# A nanobody interface with Immunity protein 51

A methionine at the start of a helix, offering both its side chain and its backbone to a partner, distinguished the site studied on Immunity protein 51 from Bacteroidota. Beside it lay another helix and an adjoining loop.

Target sequence: MRAFPDSLHIFAPLKIIKLNNRSVENYAPFKIKADDYYLIKAEIELLPEYMMLFAKHGYEPNGYCWEGHIIQILEKVNPDLLAHIEFDPEAGGFYAVADSEASQLAFVHTLSPIFQDMETLEAYIRTADRERVDD

Starting nanobody (VHH): EVQLVESGGRLVRTGGSLRLSCAASGFTVSEWDIGWFRQAPGKEREVVAAIFAEGGTTWHADFVKGRFTISRDNAKNTVYLQMNSLKPEDTAVYYCAARDIRSELPGDIYWGQGTQVTVSS

All structures and binding outcomes described here were computed, not measured. Residues were numbered sequentially along each chain, without an antibody numbering scheme. Each variant was made from and compared with the reference, the best design up to that point.

## CDR3 and its neighbours along the target helices

The first variant combined Gly35Leu in CDR1 with Gly107Thr in CDR3. Gly35 had grazed target Met52, while the backbone of Gly107 had hydrogen-bonded to target Glu49. The pair ranked far worse than the start. No reliable pose emerged, so crowding by the added side chains remained only a possible cause.

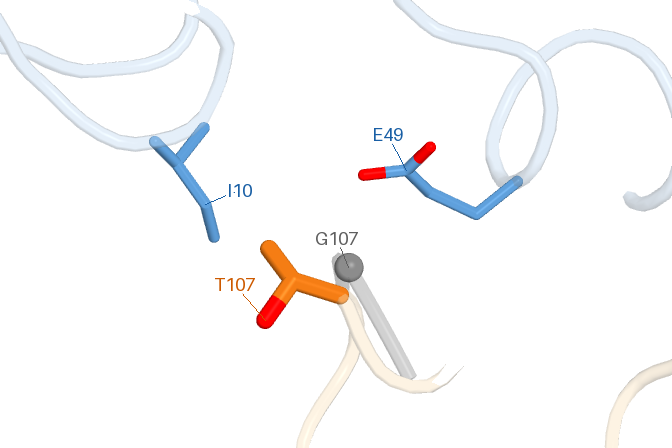
Gly107Thr overlaid on the earlier pose near target Ile10 and Glu49, with the old residue gray, the new one orange and target residues blue. In every panel, a dashed line is a polar contact in that particular model; the text goes by what most predictions agree on, which may be fewer bonds.

Phe52Leu and Glu104Ala changed a CDR2 ring that lay against target Ala55 and Lys56, and a CDR3 glutamate that sat near target Glu119 while sharing a backbone hydrogen bond with Met118. By the model, this variant was far less likely to bind. It could not be placed with confidence, and neither mutation could be blamed alone.

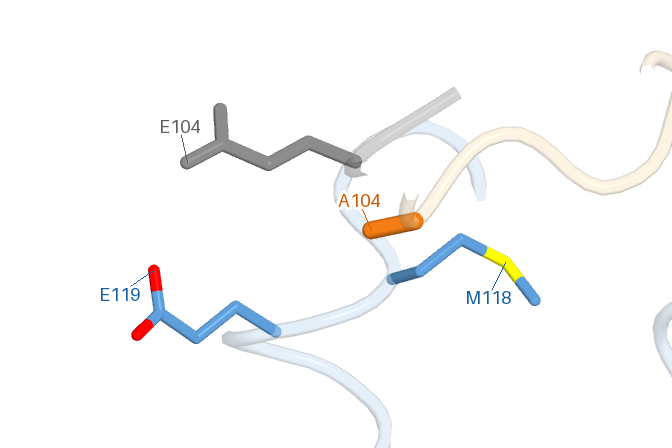
Glu104Ala overlaid on the earlier pose, beside target Met118 and Glu119.

Gly35Met and Gly107Phe replaced the glycines next to target Met52 and Glu49, and were predicted to weaken binding. The methionine met Met52, and the phenylalanine reached target Ala28, Leu47, Glu49 and Tyr50. However, binder Glu104 lost its bond to Met118 and binder Pro106 left Glu49 and Tyr50, suggesting that the added bulk displaced CDR3.

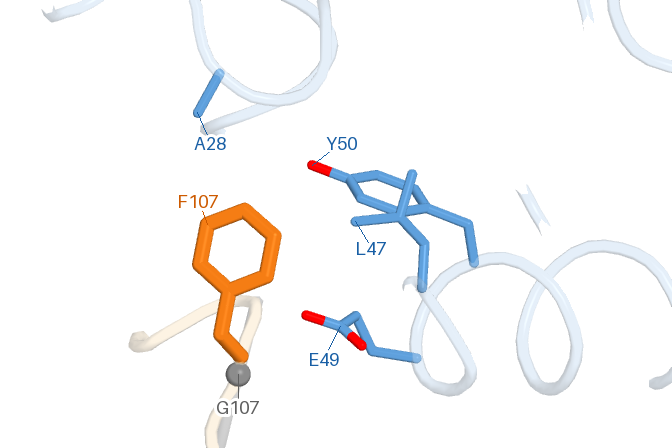
Gly107Phe with target Ala28, Leu47, Glu49 and Tyr50.

Glu104Pro, on its own, replaced the acid that bonded through its backbone to target Met118 and lay near Glu119. It was predicted to boost binding greatly, and the variant became the reference. Proline kept the backbone bond, so the gain probably came from removing repulsion between like charges, perhaps helped by a stiffer loop.

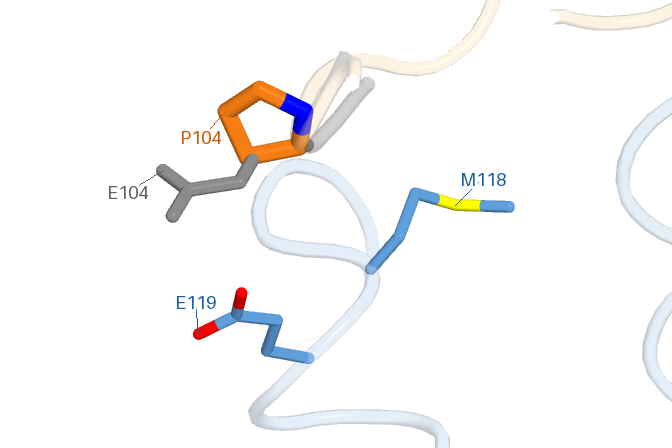
Glu104Pro beside target Met118 and Glu119.

## The three CDRs across the site

Trp59Phe was paired with Pro106Ala. In CDR2, Trp59 had covered target Ala55, Gly58, Glu60 and Pro61 and hydrogen-bonded to the backbone of Tyr59. Pro106 had nestled among target Glu49, Tyr50, Gln116 and Met118. The variant ranked worse. Phenylalanine retained only Ala55 and Glu60, and alanine only Tyr50 and Met118, so lost packing at either position could have been responsible.

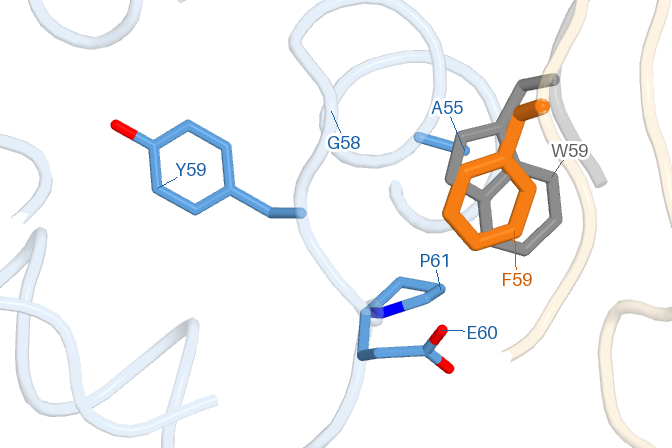
Trp59Phe with target Ala55 and the loop from Gly58 to Pro61.

Phe52Glu put an acid in place of the ring that, in this reference, rested on target Met52, Ala55 and Lys56. A large reduction in affinity was expected, and no dependable pose was obtained. Despite the nearby lysine, this patch apparently favored a nonpolar cover over a charged group that would be costly to bury.

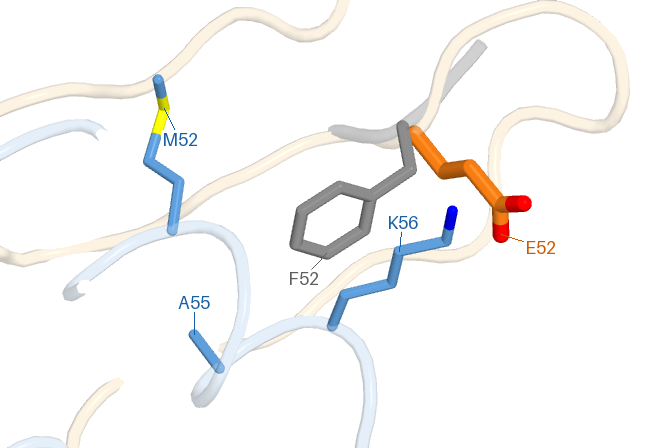
Phe52Glu overlaid on the earlier pose, near target Met52, Ala55 and Lys56.

Asp33Tyr enlarged a CDR1 residue that had only brushed target Met52. It was predicted to diminish binding, even though the tyrosine hydrogen-bonded to target Lys56 and lay against both Lys56 and Met118. These contacts did not explain the result, although losing a negative charge near the lysine may have mattered.

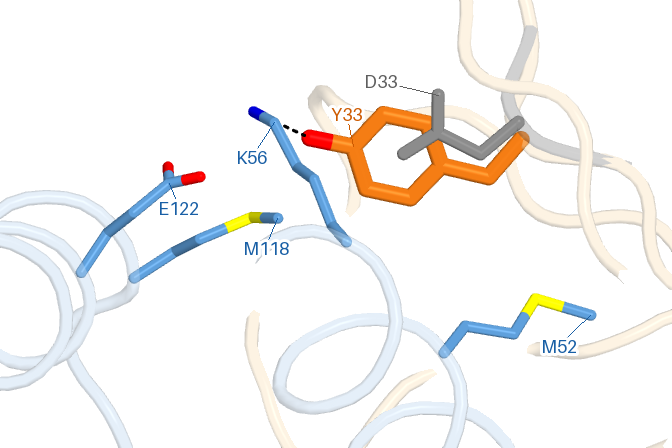
Asp33Tyr with target Met52, Lys56, Met118 and Glu122.

Pro106Trp introduced a large ring where proline had fitted among target Glu49, Tyr50, Gln116 and Met118. This variant ranked far worse. Tryptophan contacted Glu49 and Tyr50 and hydrogen-bonded to the former, but gave up Gln116 and Met118, while binder Trp59 lost target Gly58. The compact proline seemed better shaped to span both sides of this recess.

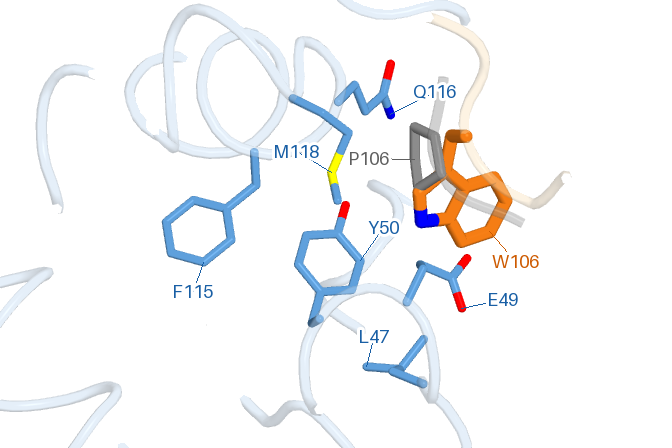
Pro106Trp among target Glu49, Tyr50, Gln116 and Met118.

With Trp59Ile, the binder lost the indole that stretched from target Ala55 to Pro61 and bonded to the Tyr59 backbone. Binding was predicted to weaken. Isoleucine reached only target Ala55 and Lys56, and the salt bridge from binder Glu54 to Lys56 was among several nearby contacts lost. As with phenylalanine, the smaller side chain appeared unable to cover the target loop.

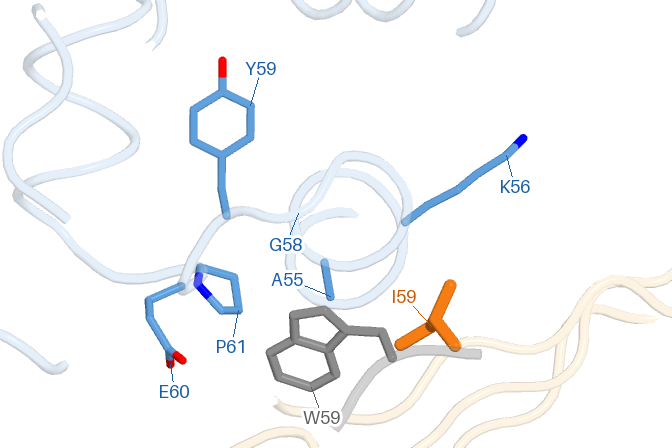
Trp59Ile with target Ala55, Lys56 and Gly58 to Pro61.

## CDR3 between target Pro48 and Met118

Gly107His added a side chain to the glycine whose backbone bonded to target Glu49. The model judged the variant far less likely to bind. Histidine made only glancing contact with Glu49, and the bond disappeared. Consistent with the threonine and phenylalanine variants, the loop probably needed the small size or backbone freedom of glycine.

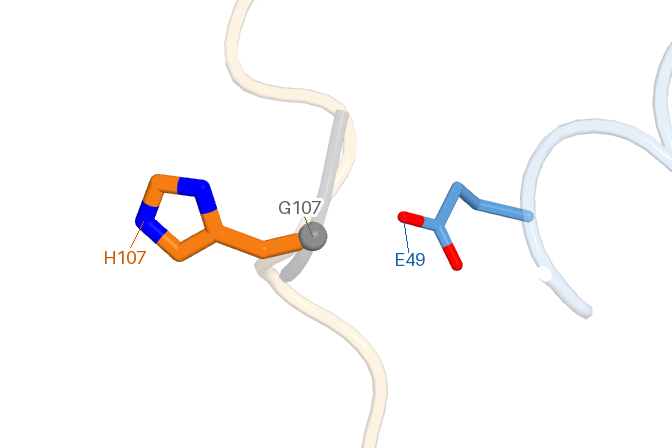
Gly107His beside target Glu49, with the old binder overlaid on the new pose.

Arg99Val and Pro106Lys altered two residues that leaned on target Met118, the proline also meeting Glu49, Tyr50 and Gln116. Together they were expected to reduce affinity. Valine settled against target Met52, lysine only skimmed Glu49, Tyr50 and Gln116, and binder Gly107 lost its hydrogen bond. Uncovering Met118 was a plausible cost.

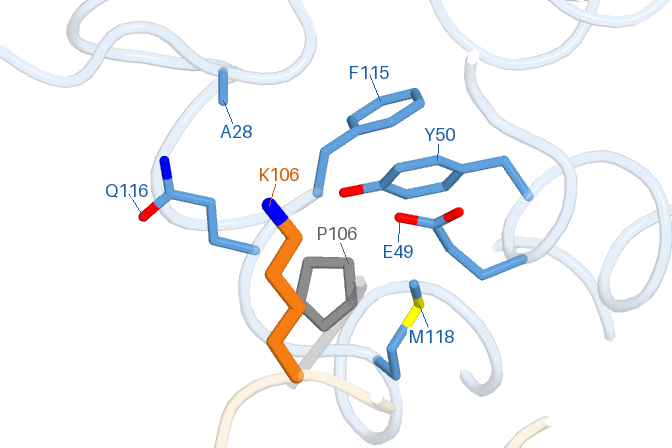
Pro106Lys near target Glu49, Tyr50, Gln116 and Met118.

Pro104Ile and Ile109Lys replaced the backbone partner of target Met118 and an isoleucine lying on target Pro48 and Glu49. Predicted binding fell sharply, and no trustworthy pose was found. A charge against the nonpolar Pro48 may have been unfavorable, but the two effects were not separated.

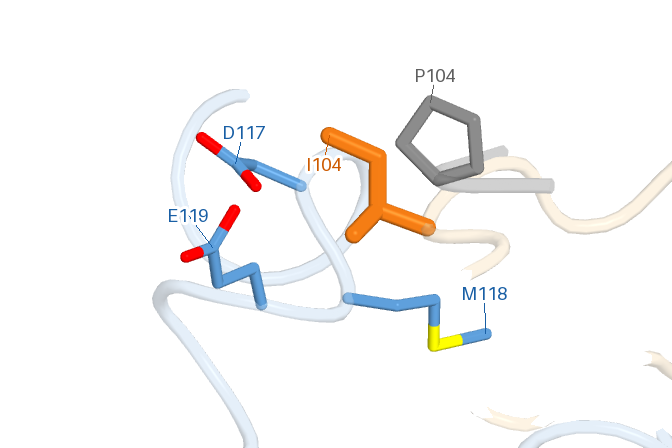
Pro104Ile with target Asp117, Met118 and Glu119.

## The surroundings of target Lys56 and Met118

Thr57Arg changed a CDR2 residue with no steady target contact, and Pro104Thr changed the proline bonded to the backbone of target Met118. The combination ranked better and became the reference. Arg57 hydrogen-bonded to the backbone of target Lys56, Thr104 kept the Met118 bond, and binder Asp33 gained a salt bridge to Lys56, although binder Gly107 lost its bond to Glu49. Fuller engagement of the lysine offered a likely explanation, without either mutation being isolated.

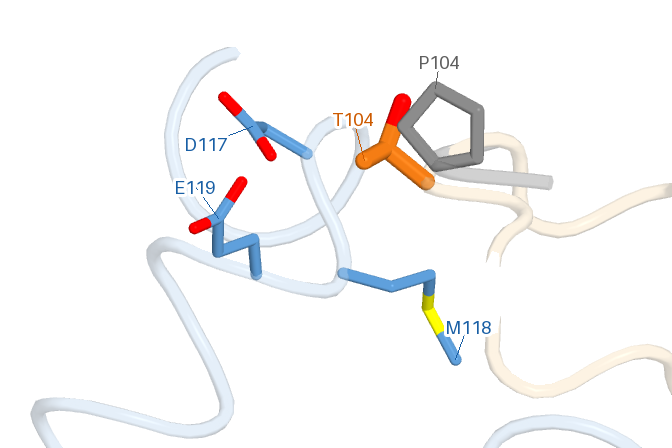
Pro104Thr beside target Asp117, Met118 and Glu119.

Thr104Pro restored proline opposite target Met118, while Ile109Phe enlarged the residue resting on target Pro48. The ranking was essentially unchanged, and the reference was retained. Proline kept the backbone bond, and phenylalanine moved onto target Glu49 and Met52 as the pose shifted. Framework contacts were both gained and lost, perhaps cancelling out.

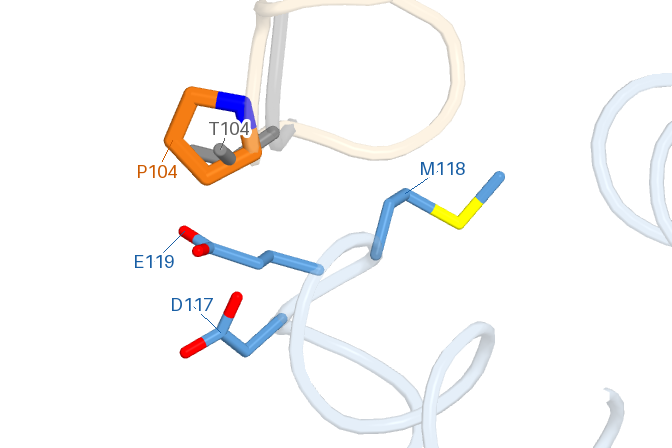
Thr104Pro with target Asp117, Met118 and Glu119.

Thr104Pro was then combined with Ile109Leu, again altering the partners of target Met118 and Pro48. Expected affinity stayed about the same, leaving the reference in place. The backbone bond persisted, and leucine touched both Pro48 and Glu49. Position 109 thus seemed tolerant of different hydrophobic side chains, and proline and threonine appeared comparable at 104.

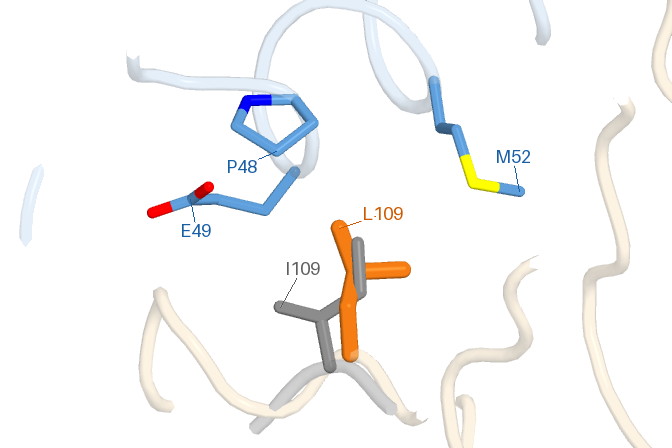
Ile109Leu near target Pro48, Glu49 and Met52.

Ile34Leu and Arg57Asn replaced a CDR1 residue at the fringe of target Met52 and the arginine bonded to the backbone of target Lys56. The pair was predicted to diminish binding greatly. Asparagine kept that bond and leucine still grazed Met52, so the contacts left the loss unexplained.

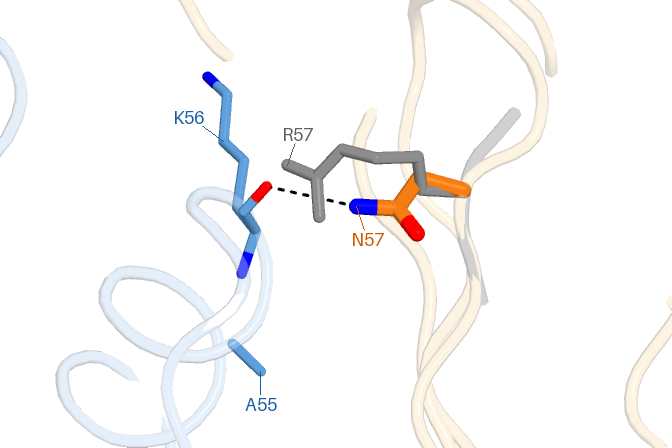
Arg57Asn near target Ala55 and Lys56, with the old binder overlaid on the new pose.

Arg99His shortened the CDR3 side chain that lay along target Met118. By the model, binding became far less likely. Histidine only brushed target Met52, although binder Gly107 regained its bond to Glu49. As the valine variant had also suggested, the reach of arginine to Met118 probably mattered.

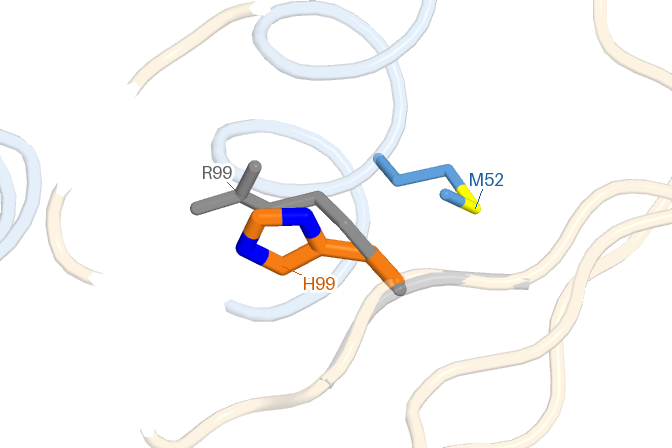
Arg99His near target Met52, with the old binder overlaid on the new pose.

Ile34Thr and Thr104Gly changed the marginal neighbour of target Met52 and the backbone partner of target Met118. The variant ranked worse. Both contacts survived and the Gly107 bond to Glu49 returned, but binder Asp33 lost its salt bridge with target Lys56. Either a disturbed CDR1 or a more flexible CDR3 could have contributed.

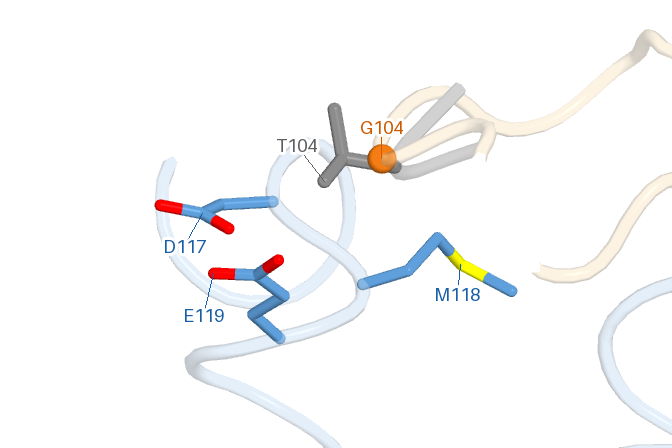
Thr104Gly beside target Asp117, Met118 and Glu119.

## The interface as a whole

The best design differed from the start by Thr57Arg and Glu104Thr. It ranked far better than the start, and its interface was predicted with confidence.

Final sequence: EVQLVESGGRLVRTGGSLRLSCAASGFTVSEWDIGWFRQAPGKEREVVAAIFAEGGRTWHADFVKGRFTISRDNAKNTVYLQMNSLKPEDTAVYYCAARDIRSTLPGDIYWGQGTQVTVSS

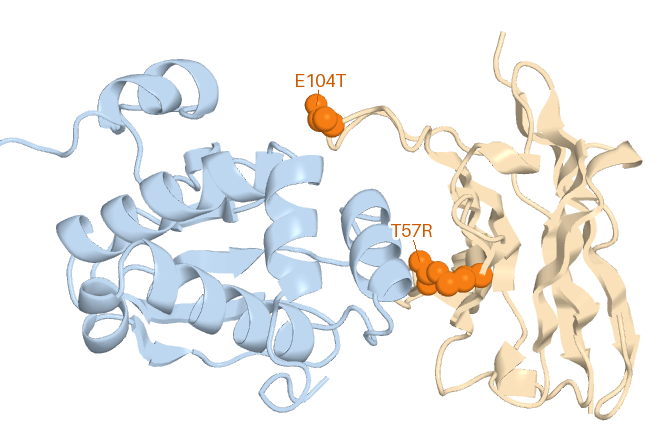
The final complex, with the target pale blue, the binder pale orange and the side chains that differ from the start as orange spheres.

The predictions favored a binder with aromatic side chains in CDR2: Phe52 over target Ala55 and Lys56, and Trp59 across the adjoining loop. Binder Asp33 and Glu54 paired with the charge of Lys56, while Arg57 bonded to its backbone. Framework residues Phe37, Val47 and Trp111 covered the nonpolar patch around target Pro48 and Met51, although they were never varied.

In CDR3, the predictions favored a long Arg99 and a compact Pro106 against target Met118, glycine at 107 and a hydrophobic residue at 109. Position 104 did best with threonine or proline, which kept the backbone bond to Met118 without a charge. The features to avoid were an acid at binder position 52 or 104, bulk at 106 or 107, tyrosine at 33, and smaller side chains at 59 or 99.